# Designing a minibinder for an anti-sigma factor antagonist

The target is an anti-sigma factor antagonist from Trebonia.

Target sequence: MRWTIPRLPLRSGPETRPALPIREVAVVVVSEDRFPAAWSGRTAVVTVSGEIDLTNADGLRDVLLSTLDAGARGLVVDMTGTTFLDSAGVSALVRTSRRASTTDTTLRLVVTAPPVLRVLDLVGLDRLIGVYPSVSVAVASLPDQTGPGLRALLPW

Starting binder: PSEIEELLKIFQEFLRELVQSDDDDESIEKKKEKFKRRLKEKLKNFSTPASIRLLLFLLFFLFNL

Here is the predicted structure of the unmutated complex.
């Protein structure tokens, strides 16, 4: 247990490696930091867990912006595991929303923890970025996707 | 109560403008300064713990923006 405690089994999850798990979405291999991304077609789901604050908000922002720059047309920020969000985290989401607007990318949040919902409501960000109770609902809310791979992620 | 709600509405307006604009660096800084000025006008008489907590949140948000 060294400097990469998190998800442990840090299998050599290199970034941007071709996502070879052909059957399903590439798992965390895309990002070894705290914010793994999984892709299906032009839709990316970035998983965010734990507490988001000054110590990691820049990292979150960088992953989200890089995902947009990699060509996402739909970006779902899965915060079902997020238990706390401070103003630095809100700032990261605002920057992501601004960049998504300039790339015509649809941005959705998945949030379930009441403290995080309260922050989003307090600042009004939930009226600017769609907030959903689950990834499957958020993905279903994405407009006109012509990429078929996303359906493989949704449970029917 | 209503004073905090009014401040929040001003912030939410600022956030909406920030998110919906294509502004670059300079424009963003001008919007931040304009918002700071409005904030000071509204907070001249605020001293409740809730208003102070909100002020700190807004200042940290701006600092990290």
């Amino acid at each position: 247990m060294r400097w990469t405690i998190p998800r442990l089994p840090l299998r050599s999850g290199p970034e941007t490696r071709p996502a070879l798990p052909i059957r399903e979405v590439a798992v965390v291999v895309v990002s070894e930091d705290r914010f793994p991304a999984a892709w299906s077609g032009r839709t990316a789901v970035v998983t965010v867990s734990g507490e988001i604050d000054l110590t990691n908000a820049d990292g979150l922002r960088d992953v989200l912006l890089s995902t947009l720059d990699a060509g996402a047309r739909g970006l779902v920020v899965d915060m079902t595991g997020t238990t706390f969000l401070d103003s630095a985290g809100v700032s990261a989401l605002v920057r992501t929303s601004r960049r998504a607007s300039t790339t015509d990318t649809t941005l959705r949040l998945v949030v379930t923890a009441p403290p995080v919902l309260r922050v989003l409501d307090l600042v009004g960000l939930d009226r600017l970025i769609g907030v959903y109770p689950s990834v499957s609902v958020a993905v279903a809310s994405l407009p006109d996707q012509t990429g078929p791979g996303l359906r493989a992620l949704l449970p029917w | 109560p209503s004073e905090i709600e009014e401040l929040l509405k001003i912030f939410q307006e600022f956030l909406r403008e920030l998110v919906q604009s294509d502004d670059d660096d300079e424009s963003i800084e001008k919007k931040k300064e304009k918002f700071k000025r409005r904030l000071k006008e509204k907070l001249k008489n605020f001293s409740t713990p809730a208003s102070i907590r909100l002020l700190l949140f807004l200042l940290f948000f701006l600092f990290n923006l």

Every structure and outcome here comes from a prediction model rather than a measurement, and real binding may differ.

1. Consider D22P, which is predicted to improve binding. In the loop after the binder's first helix, D22 only grazes target R98, whereas P22 hydrogen-bonds to it through the backbone. Next door, binder D23 gains a salt bridge to R98 and contact with target R99. Proline plausibly stiffens the loop in a useful shape. This variant becomes the incumbent, our best design so far.

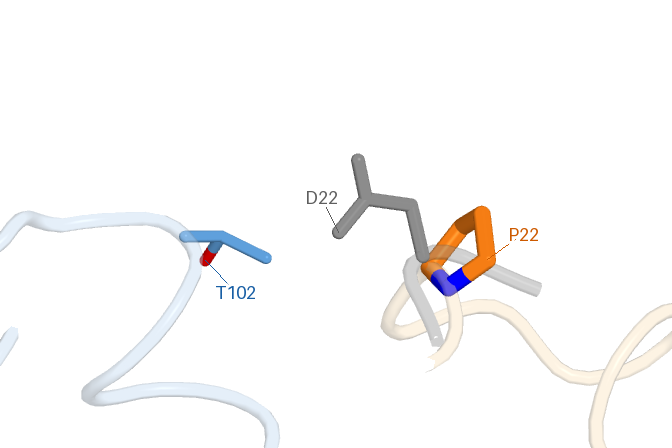
D22P near target T102, with the old side chain in gray, the new one in orange and target residues in blue. These views use one predicted model apiece and draw its polar contacts as dashes; the discussion ignores those that don't recur across predictions.

2. The variant with F57M and N64L behaves in the model as a badly compromised binder. In the incumbent's third helix, F57 rests against target S87 and V123, and N64 against target A88. With both swapped, the model cannot place the binder reliably, so we have no new contacts to read and cannot divide the blame.

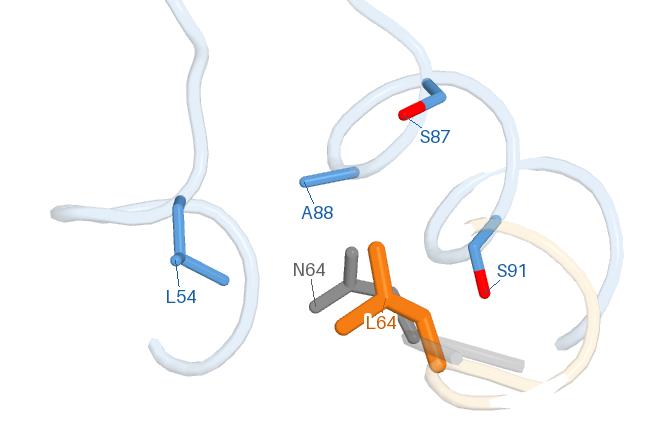
N64L with target L54, S87, A88 and S91.

3. The short version for L8A with L65A: likely much worse binding. In the first helix, A8 still reaches target L122. At the binder's tail, however, L65 lies against target R95 and hydrogen-bonds to it through the backbone, while A65 merely brushes target S91. Binder positions 15, 16 and 18 also lose contacts. Trimming two leucines probably sacrifices too much hydrophobic surface.

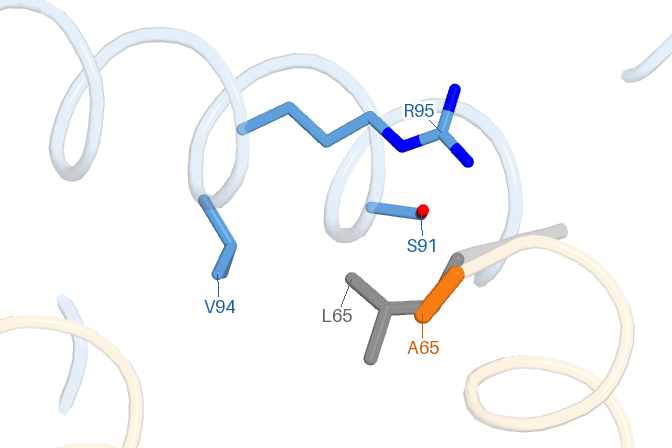
L65A with target S91, V94 and R95.

4. Consider L15I with V19I, both in the first helix, which the model expects to improve binding. Position 15 actually loses target V123, L125 and L128, keeping only V94. The larger I19 retains target S97 and L128 and adds V94, and binder Q12 gains a hydrogen bond to target R127. The pair may fit this hydrophobic patch better, though neither swap is tested alone. Both enter the incumbent.

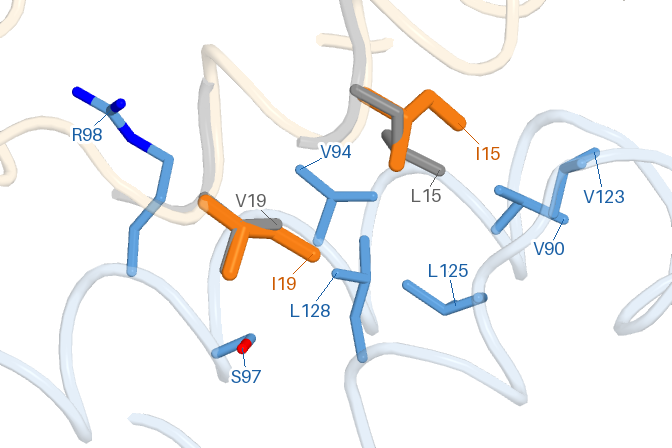
L15I and V19I with target V94, S97, V123, L125 and L128.

5. Variant F60W is modelled as a far weaker binder. In the third helix, F60 hardly meets target S87, and tryptophan makes fuller contact. But binder F57 loses target D86, F61 loses its backbone hydrogen bond to S87, and D23 loses its salt bridge to target R98. The bulkier ring may be nudging the whole binder out of position.

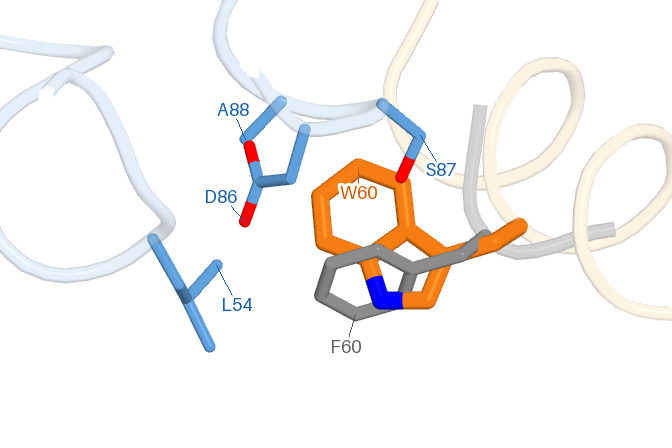
F60W with target L54, D86, S87 and A88.

6. The short version for L18I with F57S: a large predicted loss of binding. I18, in the first helix, preserves leucine's contacts with target V94 and R98. Serine, though, holds none of the contacts that F57 makes with target D86, S87, V119 and V123. Losing the aromatic ring is the likelier cause, although the swaps come together.

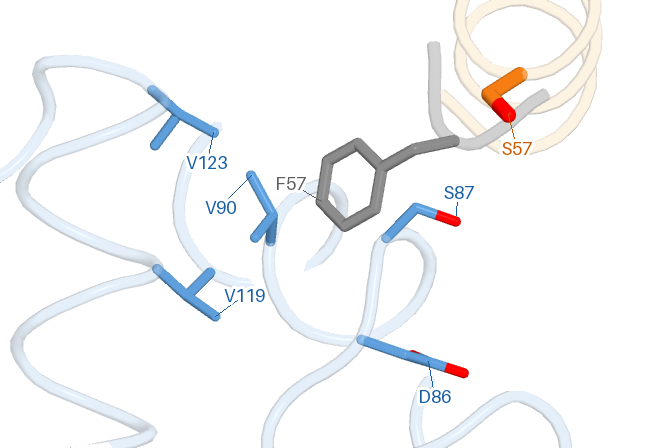
F57S with target D86, S87, V119 and V123.

7. Consider D23A with F60Q, which tends to improve binding in the model. Alanine gives up the loop's salt bridges to target R98 and R99, but binder P22 now settles against target R98 and T102. Q60 makes closer contact with target S87 than phenylalanine does, and a flexible polar side chain may suit this polar edge. We carry both swaps forward.

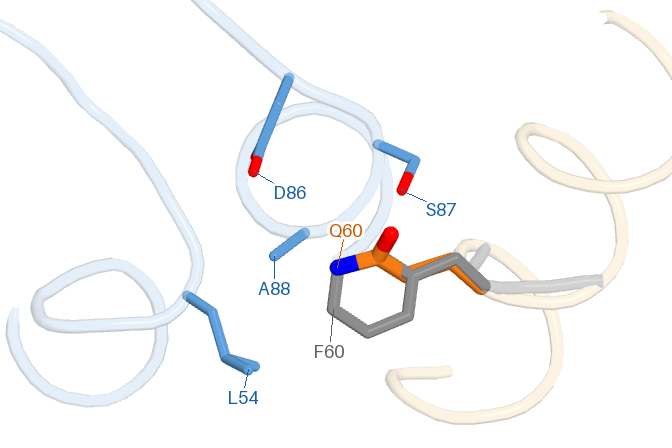
F60Q with target L54, D86, S87 and A88.

8. The variant with L8I and A23D is predicted to match the incumbent. I8 meets target L122 just as leucine does. The restored aspartate forms a salt bridge to target R99, while binder P22 loses target R98 and T102. The loop seems to trade one set of contacts for another, and the incumbent stays.

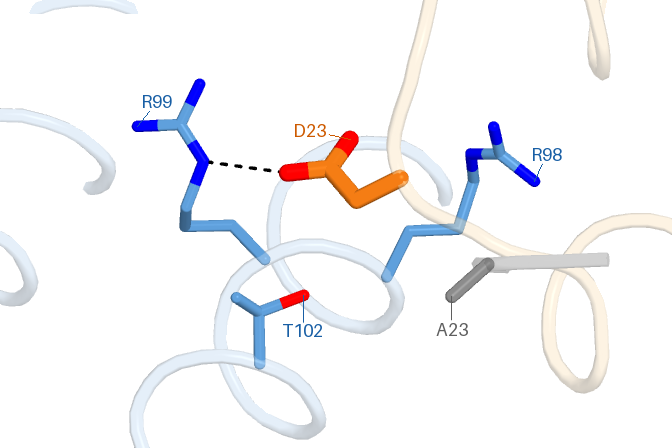
A23D with target R98, R99 and T102, the old binder laid onto the new pose.

9. The short version for S27V with L54M: much weaker binding is expected. Binder position 27, in the loop, has no lasting target contact with either side chain. Neither does binder L54 in the third helix, and M54 only skims target L122. Meanwhile binder P22 loses target R98 and T102, and F57 loses target D86, so the damage looks indirect.

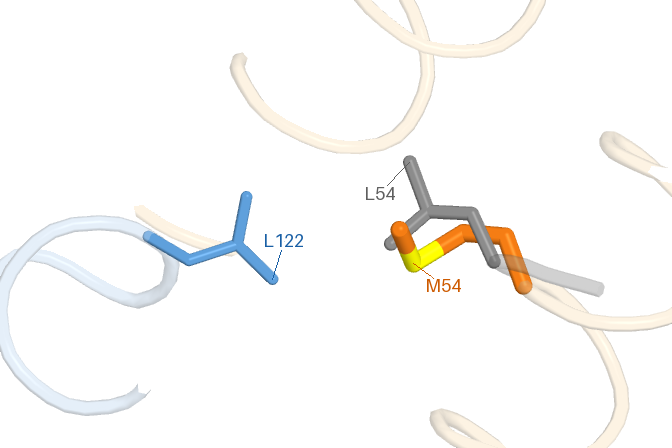
Binder swap L54M with target L122.

10. Consider A23D with I28K, which is predicted to leave binding about the same. D23 recovers salt bridges to target R98 and R99, again as binder P22 loses contacts. In the second helix, I28 leans on R98, whereas K28 puts a positive charge near target R95. Attraction and repulsion may cancel, and we keep the incumbent.

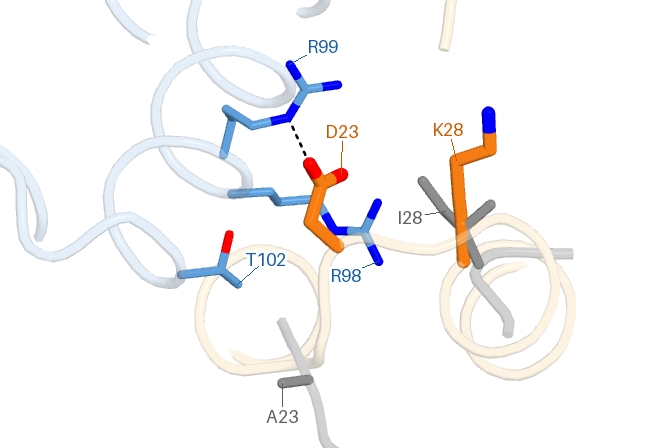
A23D and I28K with target R98, R99 and T102, the old binder laid onto the new pose.

11. Variant L54M, now on its own, behaves in the model as a compromised binder. Methionine again just reaches target L122, and binder F57 again loses target D86. Perhaps leucine helps position that ring. The drop is smaller than in variant 9, suggesting that S27V adds harm there.

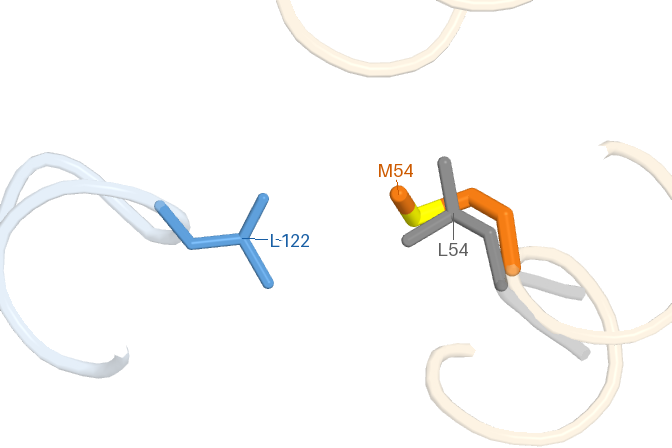
Binder swap L54M alone, with target L122.

12. The short version for R16N with Q60A: likely far worse binding. N16, in the first helix, keeps arginine's contact with target L128. A60 retains little of glutamine's contact with target S87, and binder P22 loses target R98. These modest changes do not fully explain so large a fall.

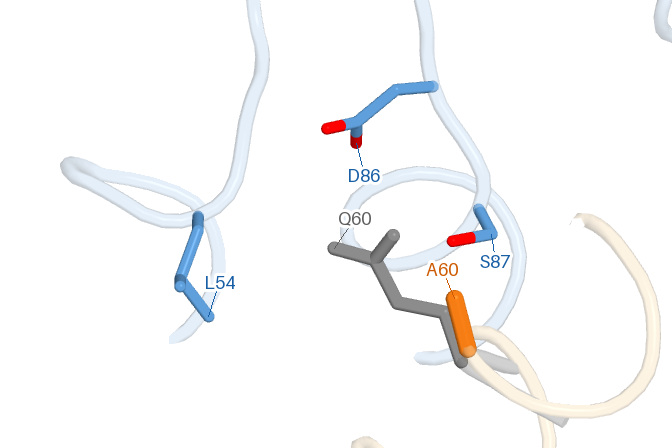
Q60A with target L54, D86 and S87.

13. Consider Q60S with F61M, which is expected to worsen binding sharply. S60 does hydrogen-bond to target S87. But F61 spans target V90, S91 and V94, and methionine shifts toward target S87 and V123, keeping only V90 of the original set and dropping a backbone hydrogen bond to S91. A broad, rigid ring probably covers this helix face better.

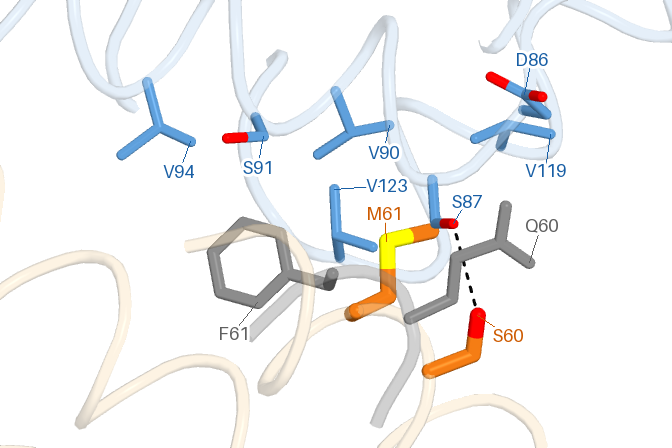
Q60S and F61M with target S87, V90, S91, V94 and V123.

14. The variant with F11L and N64S is modelled as equivalent to the incumbent. L11, in the first helix, still contacts target V123, and S64 still contacts target A88. Smaller side chains of similar character apparently suffice at both sites, but with no gain the incumbent stands.

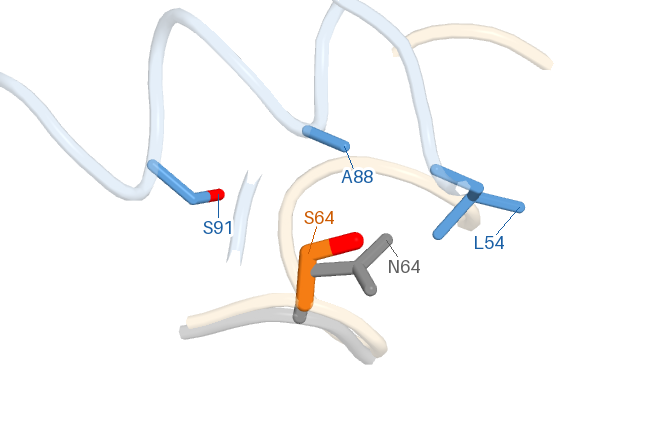
N64S with target L54, A88 and S91.

15. The short version for S21N with F57V: likely worse binding. Binder loop position 21 only grazes target R98 either way. V57 holds none of phenylalanine's contacts with target D86, S87 and V123, and binder Q60 loses S87 too. Valine is hydrophobic, but seems too short to bridge the gap.

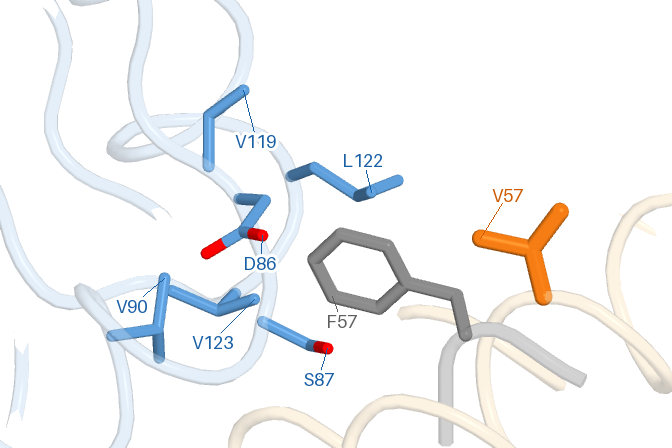
F57V with target D86, S87 and V123.

16. Consider L8Y with F11Y, which is predicted to weaken binding greatly. The tyrosines keep the old contacts, position 8 with target L122 and position 11 with target V123, so contacts alone do not explain the result. Added bulk, or hydroxyl groups in a greasy patch, may be the cost.

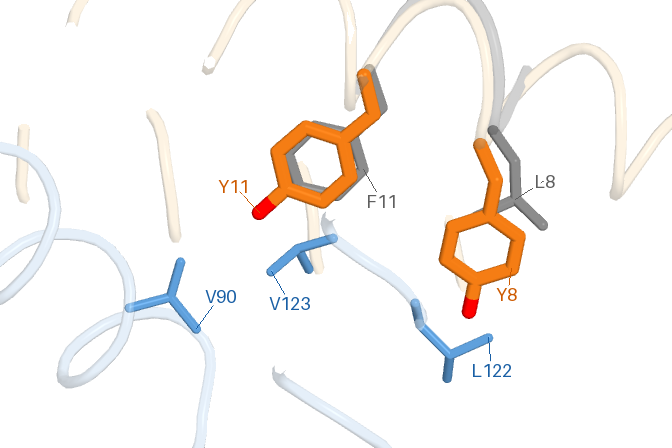
L8Y and F11Y with target V90, L122 and V123.

The best design overall is variant 7, which carries D22P, L15I, V19I, D23A and F60Q. It is predicted to bind far better than the starting design, with a confidently modelled interface.

Final binder: PSEIEELLKIFQEFIRELIQSPADDESIEKKKEKFKRRLKEKLKNFSTPASIRLLLFLLQFLFNL

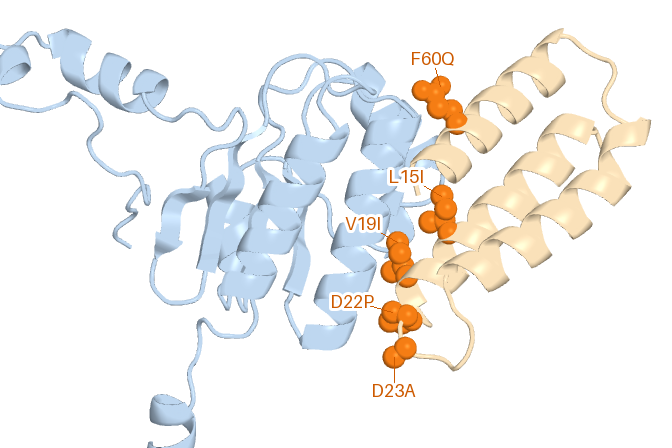
The final complex, with the target in pale blue, the binder in pale orange and the side chains that differ from the start as orange spheres.

So what does this target want? The predictions favor hydrophobic side chains from the binder's first and third helices over target V90, V94, L122, V123 and L128. The first helix supplies L8, F11, I15, L18 and I19, with Q12 hydrogen-bonding to the target's L122 backbone and R16 against target L128. The third supplies phenylalanines at 57 and 61, followed by L65. Every variant replacing either ring fares worse, though each carries a second swap.

At the polar margins, the predictions favor glutamine at binder position 60 beside target S87, and proline at 22 against target R98 and T102. Salt bridges from binder position 23 appear optional, and isoleucine at 8, leucine at 11 and serine at 64 look tolerable. The model argues against tryptophan at binder position 60, methionine at 54, paired tyrosines at 8 and 11, and paired alanines at 8 and 65.